The target is an AcrR family transcriptional regulator from Mumia flava, and the sequence shown may cover only one domain. Its binding site is largely helical, with adjoining loops. The starting design is a 63-residue minibinder.

Target sequence: MRSCVARVKKECSFYPRPMPRVTEEHRERRRRQILDAARRCFARQGFHQTSMSDLLAESGLSAGAFYGYYRSKSELVAAVADDAVGGVLGLITPLAHRDPPLPVRDFVREALRATDAYAFGPDGVARLAPQVWSEAVRDPVVAAALETRYRQVIDVVAEVVRHDQVAGRIDEQADAAEVAAVLLSTIMGYLLQRLLFASVDADPYAAALAAITGARGGPGTGAVR

Starting design: MFEYLRKLVRAAGDDEEALREVAREALKAKRAGEISSEEMGELFDENVKFHDFFWDEEYKASQ

Co-folded model of the target and the binder:
């Protein structure tokens, strides 16, 4: 009885180039290559001004190979958006899981610092964010990707809020997810202001937010503090 | 369907409006399952401007 090994060896000697094999690792490297190329193109010249020729030149892929990974502009934009917000999530999750837990005020300051460095660094995504937000308003594919990441960020921030509720710093009757949503909206507003206007920095912004939420009042003024 | 679209892409050359018309036909054929993703990739390899216009038409149709 002949083994399968003998048949494989015979095929290799007739066809010296091996049959291409796509592993999950190879496919993920290609996906990363495309996402990084798209991010650079979109940051440089904008979503609408980026041609397929620009993307192919930047990624180094043929059109056919590229299409094997992303079948529509909406899918590519959604994937770039998903990746950018995933980067933010990777920065804030360790902050939310600190031991001892950070108070919300300190968490927000550190999250602003980390997000600022990420978004406005040399390869950052700050210029991409308004374009993605605009597309999410009109494109359900982009909107769905952002909603998924938004929910993940809210869950992480809500954990920090709940720790502050237990500690008596935030009203225990407030909905932690709604408080987290307000905090996220404030951070998004920071990124937009910093992108559009000259001198907006993370530390003064965090201090101003703390001044608003730290105002002293009687019991029952325990909205987001 | 592949050979039909290939002929239209080649005939269109660099003519933007012609390529957009072919892209709309190709999108319709793709959605109907009349052309495979691999066959679409071959058309894109022949004409990158066709790929750009196909994406534009796909984007418009998804709005």
């Amino acid at each position: 009885m002949r083994s399968c090994v003998a048949r494989v060896k015979k095929e290799c000697s007739f066809y010296p180039r091996p049959m291409p094999r796509v592993t999950e690792e190879h496919r993920e490297r290609r996906r990363r290559q495309i996402l990084d190329a798209a991010r650079r193109c979109f940051a440089r010249q904008g979503f609408h001004q980026t041609s397929m020729s620009d993307l192919l030149a930047e990624s180094g892929l043929s059109a056919g190979a590229f299409y094997g990974y992303y079948r529509s502009k909406s899918e590519l934009v959604a994937a770039v958006a998903d990746d950018a917000v995933g980067g933010v999530l990777g920065l804030i999750t360790p902050l939310a899981h600190r031991d001892p837990p950070l108070p919300v005020r300190d968490f927000v300051r550190e999250a602003l610092r980390a997000t600022d460095a990420y978004a406005f660094g040399p390869d950052g995504v700050a210029r991409l964010a308004p374009q993605v937000w605009s597309e999410a308003v009109r494109d359900p594919v982009v909107a769905a990707a952002l909603e998924t990441r938004y929910r993940q960020v809210i869950d992480v921030v809500a954990e920090v809020v709940r720790h502050d509720q237990v500690a008596g710093r935030i009203d225990e009757q407030a909905d932690a997810a709604e408080v987290a949503a307000v905090l996220l909206s404030t951070i998004m507003g920071y990124l937009l202001q910093r992108l559009l206007f000259a001198s907006v920095d993370a530390d003064p912004y965090a201090a101003a937010l703390a001044a608003i939420t730290g105002a002293r009042g009687g019991p029952g003024t325990g909205a987001v503090r | 369907m592949f050979e039909y679209l290939r002929k239209l892409v080649r005939a269109a050359g660099d003519d933007e409006e012609a390529l957009r018309e072919v892209a709309r036909e190709a999108l319709k054929a793709k959605r109907a399952g009349e052309i495979s993703s691999e066959e679409m990739g071959e058309l894109f390899d022949e004409n990158v401007k066709f790929h750009d216009f196909f994406w534009d038409e796909e984007y418009k149709a998804s709005q």

The site includes the target's M52 to S74 stretch and residues around E135. At the outset, the binder meets it through helices 3 and 4. All structures here are computed, and all outcomes come from comparing predicted interfaces rather than from measurement. Each design is compared with the parent sequence, the best found up to that point.

## Design 1

The binder bearing F44→V/W55→F is predicted to underperform the parent sequence. In the parent, F44 rests on target Y67, and W55 lies among target M52, F66, S72, K73 and L76. Both swaps shrink a contacting side chain, but the variant has no reliable pose, and their effects cannot be separated.

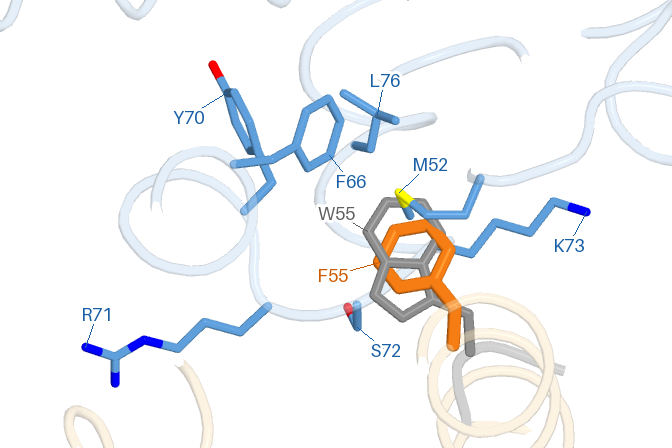
W55→F near target M52, F66 and K73, with the old side chain gray, the new one orange and target residues blue. Only one of the repeated predictions is pictured each time, with dashes for its possible hydrogen bonds; the text counts only contacts that most of the models share.

## Design 2

With G41→T in place, the binder is expected to bind less well. G41, in helix 3, only grazes target G64 and Y67. A branched side chain may crowd this close approach, although the model cannot place the variant with confidence.

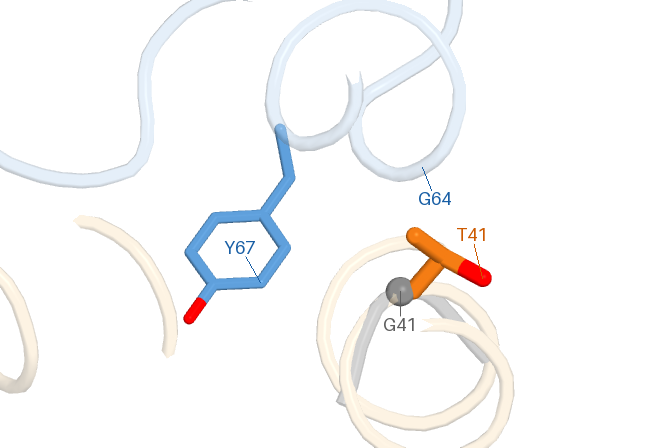
G41→T beside target G64 and Y67, with the variant laid onto the earlier design's pose.

## Design 3

For S62→R, predicted binding goes up. S62, in helix 4, scarcely reaches target S74. The longer, positively charged arginine hydrogen-bonds to S74 and forms a salt bridge with target D139, which probably explains the gain. Binder W55 also acquires a hydrogen bond to the backbone of target R71. This design becomes the parent sequence.

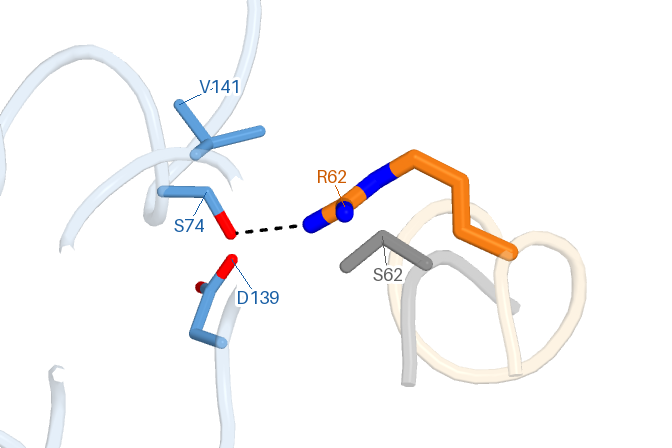
S62→R with target S74, D139 and V141.

## Design 4

The binder bearing F54→W/E58→D ranks below the parent sequence in the prediction. W54 packs against target Y67, which F54 only brushed, while position 58 stays marginal to target S72. However, binder H51 loses its contact with Y67, and binder W55 its hydrogen bond to target R71. These losses may outweigh the new packing, and the parent is kept.

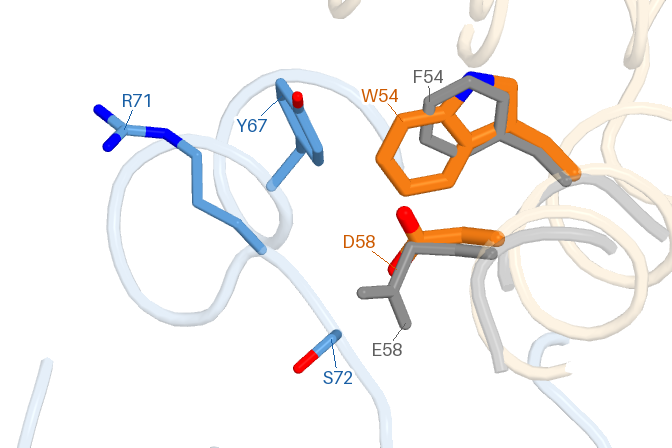
F54→W/E58→D with target Y67, R71 and S72.

## Design 5

With Y59→W in place, modelled binding is weaker. In the parent, Y59 both packs against and hydrogen-bonds to target R138. Tryptophan retains only the packing, suggesting that the tyrosine hydroxyl matters on this charged patch.

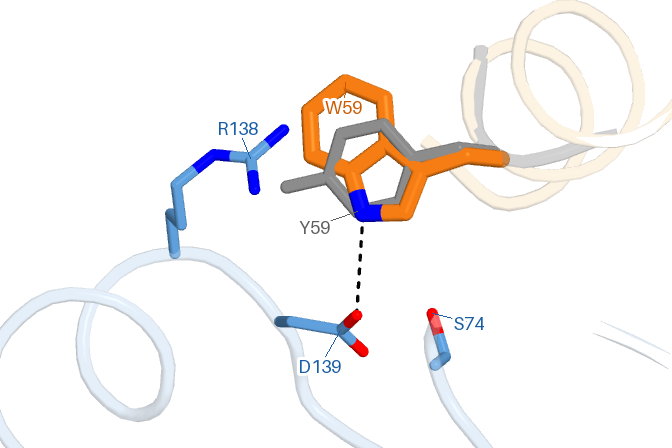
Y59→W near target S74, R138 and D139, with the old binder laid onto the new pose.

## Design 6

For G41→S/V48→H, predicted binding falls sharply, and no dependable pose emerges. V48 in the parent nestles against target M52, S53 and L56, where a larger, polar histidine may fit poorly. Serine also adds bulk near target G64 and Y67, so either swap could be responsible.

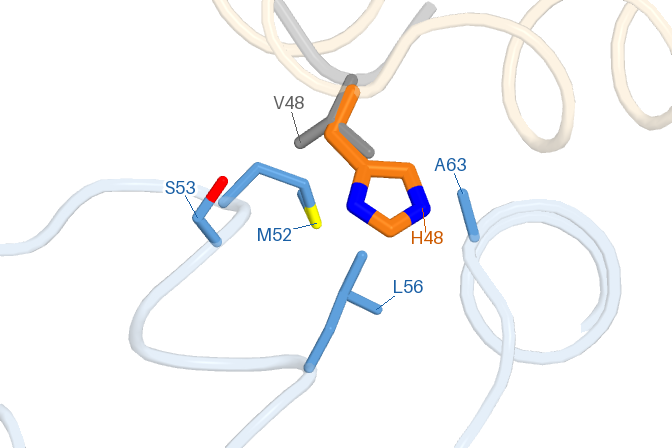
V48→H with target M52, S53, L56 and A63.

## Design 7

The binder bearing M40→W is predicted to fall short of the parent sequence. Both side chains lie against target Y67. Binder K30 gains a hydrogen bond to the backbone of target R71, and binder D45 now touches target A63, but binder F44 and V48 lose contact with target A63 and M52, respectively. The bulky ring may shift the binder at the expense of nonpolar packing.

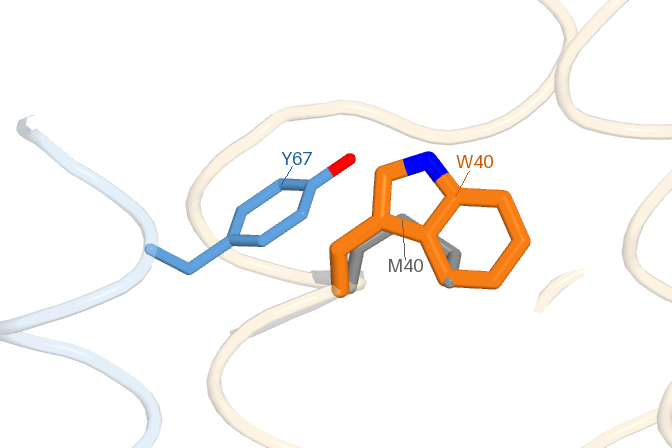
M40→W against target Y67.

## Design 8

With W55→L in place, the binder is expected to bind much less well, and its position becomes uncertain. W55 spreads across target M52, F66, R71, S72, K73 and L76 and hydrogen-bonds to the R71 backbone. Leucine covers less surface and has no polar group to offer this loop's backbone, a possible reason for the drop.

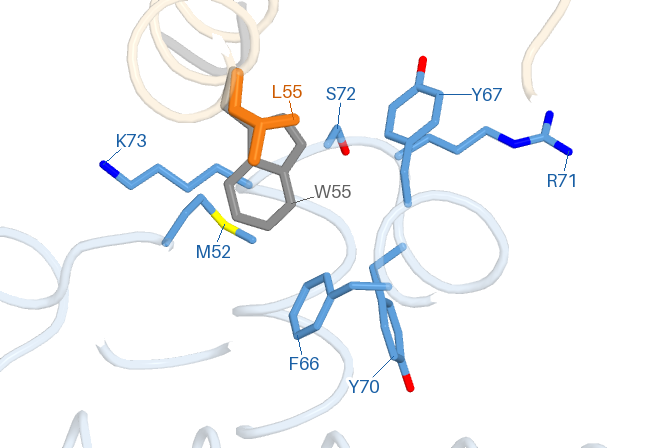
W55→L with target M52, F66 and the Y70 to K73 stretch.

## Design 9

For H51→F, computed binding rises. H51, in helix 4, contacts target M52 and Y67. Phenylalanine keeps these contacts and extends to target A63 and F66. A fully nonpolar ring apparently suits this hydrophobic, aromatic patch better than histidine does. The swap joins R62 in the parent sequence.

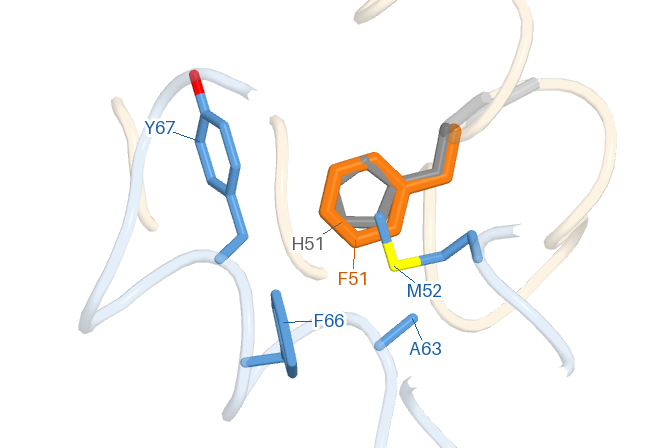
H51→F among target M52, A63, F66 and Y67.

## Design 10

The binder bearing E58→I does worse than the parent sequence in the model. Isoleucine packs against target S72, which glutamate hardly touched. The contacts do not explain the decline, and E58 is retained.

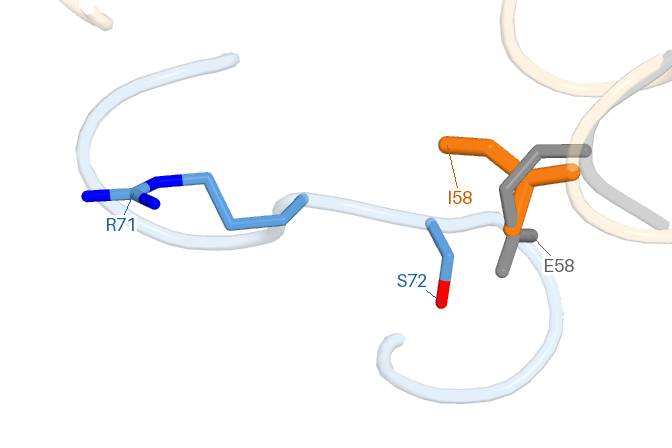
E58→I near target R71 and S72.

## Design 11

With S37→M/F44→I in place, predicted binding is far weaker, and the binder cannot be placed reliably. In the parent, S37 hydrogen-bonds to target R71 and F44 rests on target Y67. Methionine lacks the hydroxyl and isoleucine the ring, but this design cannot show which change matters.

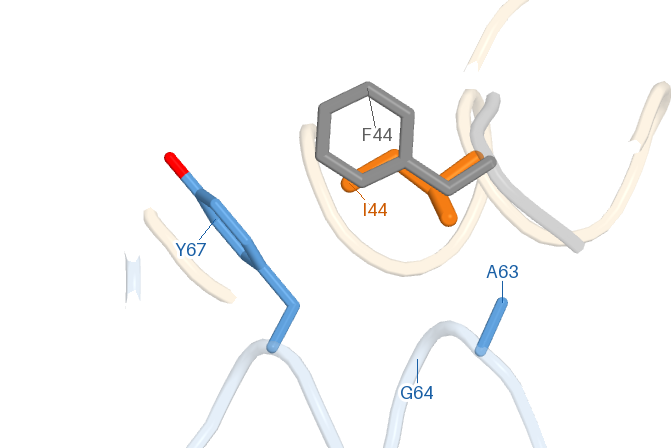
F44→I with target A63, G64 and Y67.

## Design 12

For E58→L/Y59→H, modelled binding drops steeply, leaving no trustworthy pose. E58 makes little contact with target S72, whereas Y59 in this parent hydrogen-bonds to target E135 and R138. The shorter histidine may not reach those partners, although the leucine could also contribute.

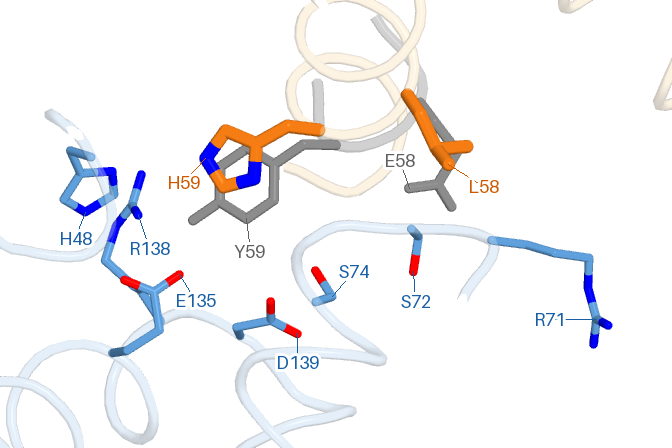
E58→L/Y59→H with target S72, E135 and R138.

## Design 13

The binder bearing Y59→W, now alongside F51, is predicted to trail the parent sequence. Tryptophan lies against target H48 and gives up the hydrogen bonds to target E135 and R138. Ring packing seems a poor substitute for those polar contacts.

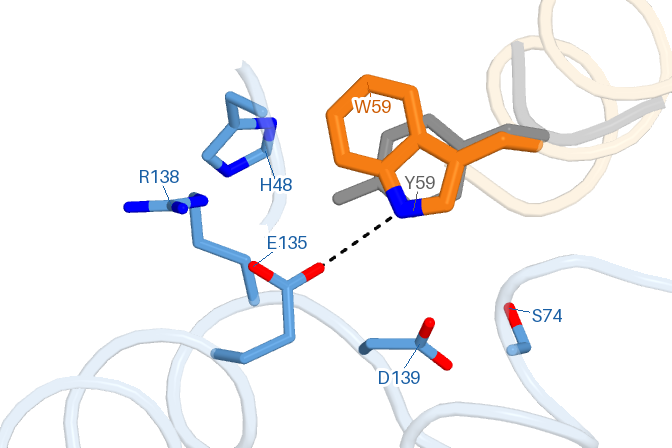
Y59→W with target H48, E135 and R138.

## Design 14

With F44→I/W55→D in place, the binder is expected to bind better. I44 keeps the contact with target Y67 and adds target A63. D55 surrenders most of the tryptophan's packing, apart from target M52, and hydrogen-bonds to the backbone of target K73 instead of R71. Binder D52 gains hydrogen bonds to the side chain and backbone of target S53.

Elsewhere, binder S37 trades its bond to target R71 for packing on Y67, binder D45 loses its bond to target A63, and binder K30 no longer sits near the like-charged R71. The binder appears to reseat itself, with polar contacts compensating for lost bulk. Neither swap can be credited alone, and both enter the parent sequence.

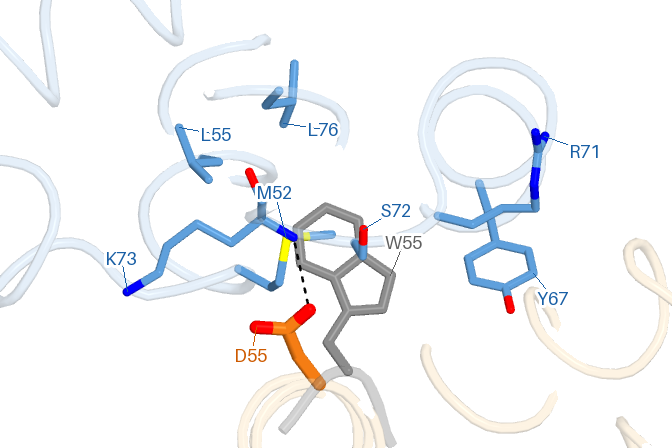
W55→D with target M52, R71, S72 and K73.

## Design 15

For F51→H/Y59→F, predicted binding goes down markedly, and the pose is unresolved. F51 in the parent packs against target M52, L56, F66 and Y67, while Y59 hydrogen-bonds to target E135. The swaps undo an earlier gain and remove the tyrosine hydroxyl, so both may contribute.

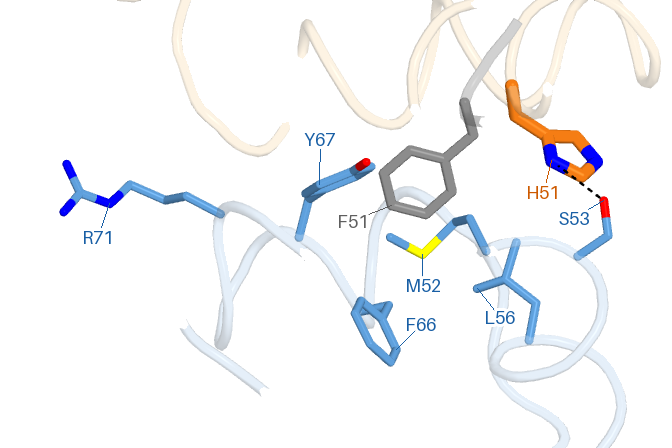
F51→H with target M52, L56, F66 and Y67.

## Design 16

The binder bearing Y59→W, this time with I44 and D55, is predicted to underperform the parent sequence. Y59 hydrogen-bonds to target E135 and leans on target D139, whereas tryptophan only skims target S74 and D139. Loss of the hydroxyl's bond is again the likely cause.

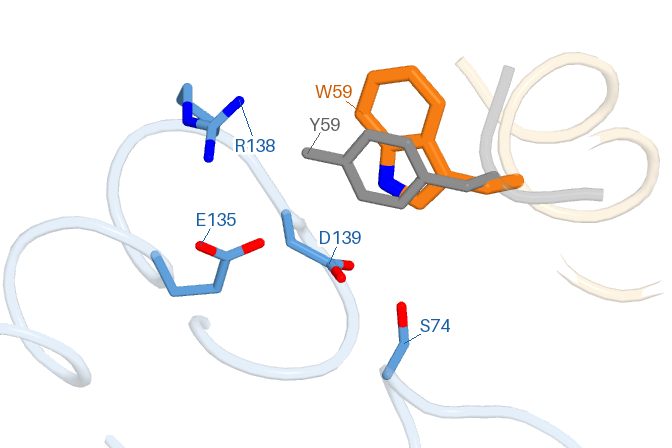
Y59→W with target S74, E135, R138 and D139.

## Final sequence and target preferences

The best binder is design 14, which carries F44→I/H51→F/W55→D/S62→R. Its predicted interface is confident and ranks far above that of the starting design.

Final sequence: MFEYLRKLVRAAGDDEEALREVAREALKAKRAGEISSEEMGELIDENVKFFDFFDDEEYKARQ

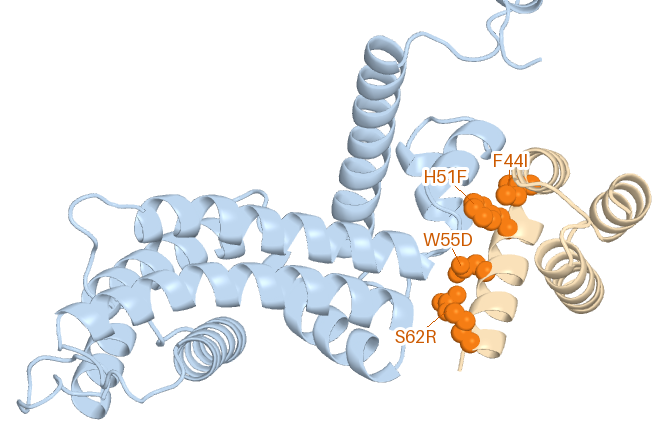
The whole final complex, with the target pale blue, the binder pale orange and side chains that differ from the start as orange spheres.

The predictions favor a nonpolar center flanked by polar contacts. At the center, binder position 51 prefers phenylalanine to histidine against target M52, L56, F66 and Y67. Binder K30, S37, M40 and I44 also gather around Y67, and binder V48 rests on target S53.

Along helix 4, the favored side chains form hydrogen bonds. Binder D52 engages target M52 and S53, and binder Y59 reaches target E135. Position 62 benefits from a long, positive side chain that meets target S74 and D139. Position 55 tolerates tryptophan or, together with I44, aspartate, both of which bond to the backbone of the target's R71 to K73 stretch.

The predictions disfavor tryptophan at binder positions 40 and 59, threonine at 41, leucine at 55 and isoleucine at 58. Histidine at 48 and methionine at 37 are suspect, but appear only in paired swaps. Added packing alone does not ensure better predicted binding, especially when it displaces an existing hydrogen bond.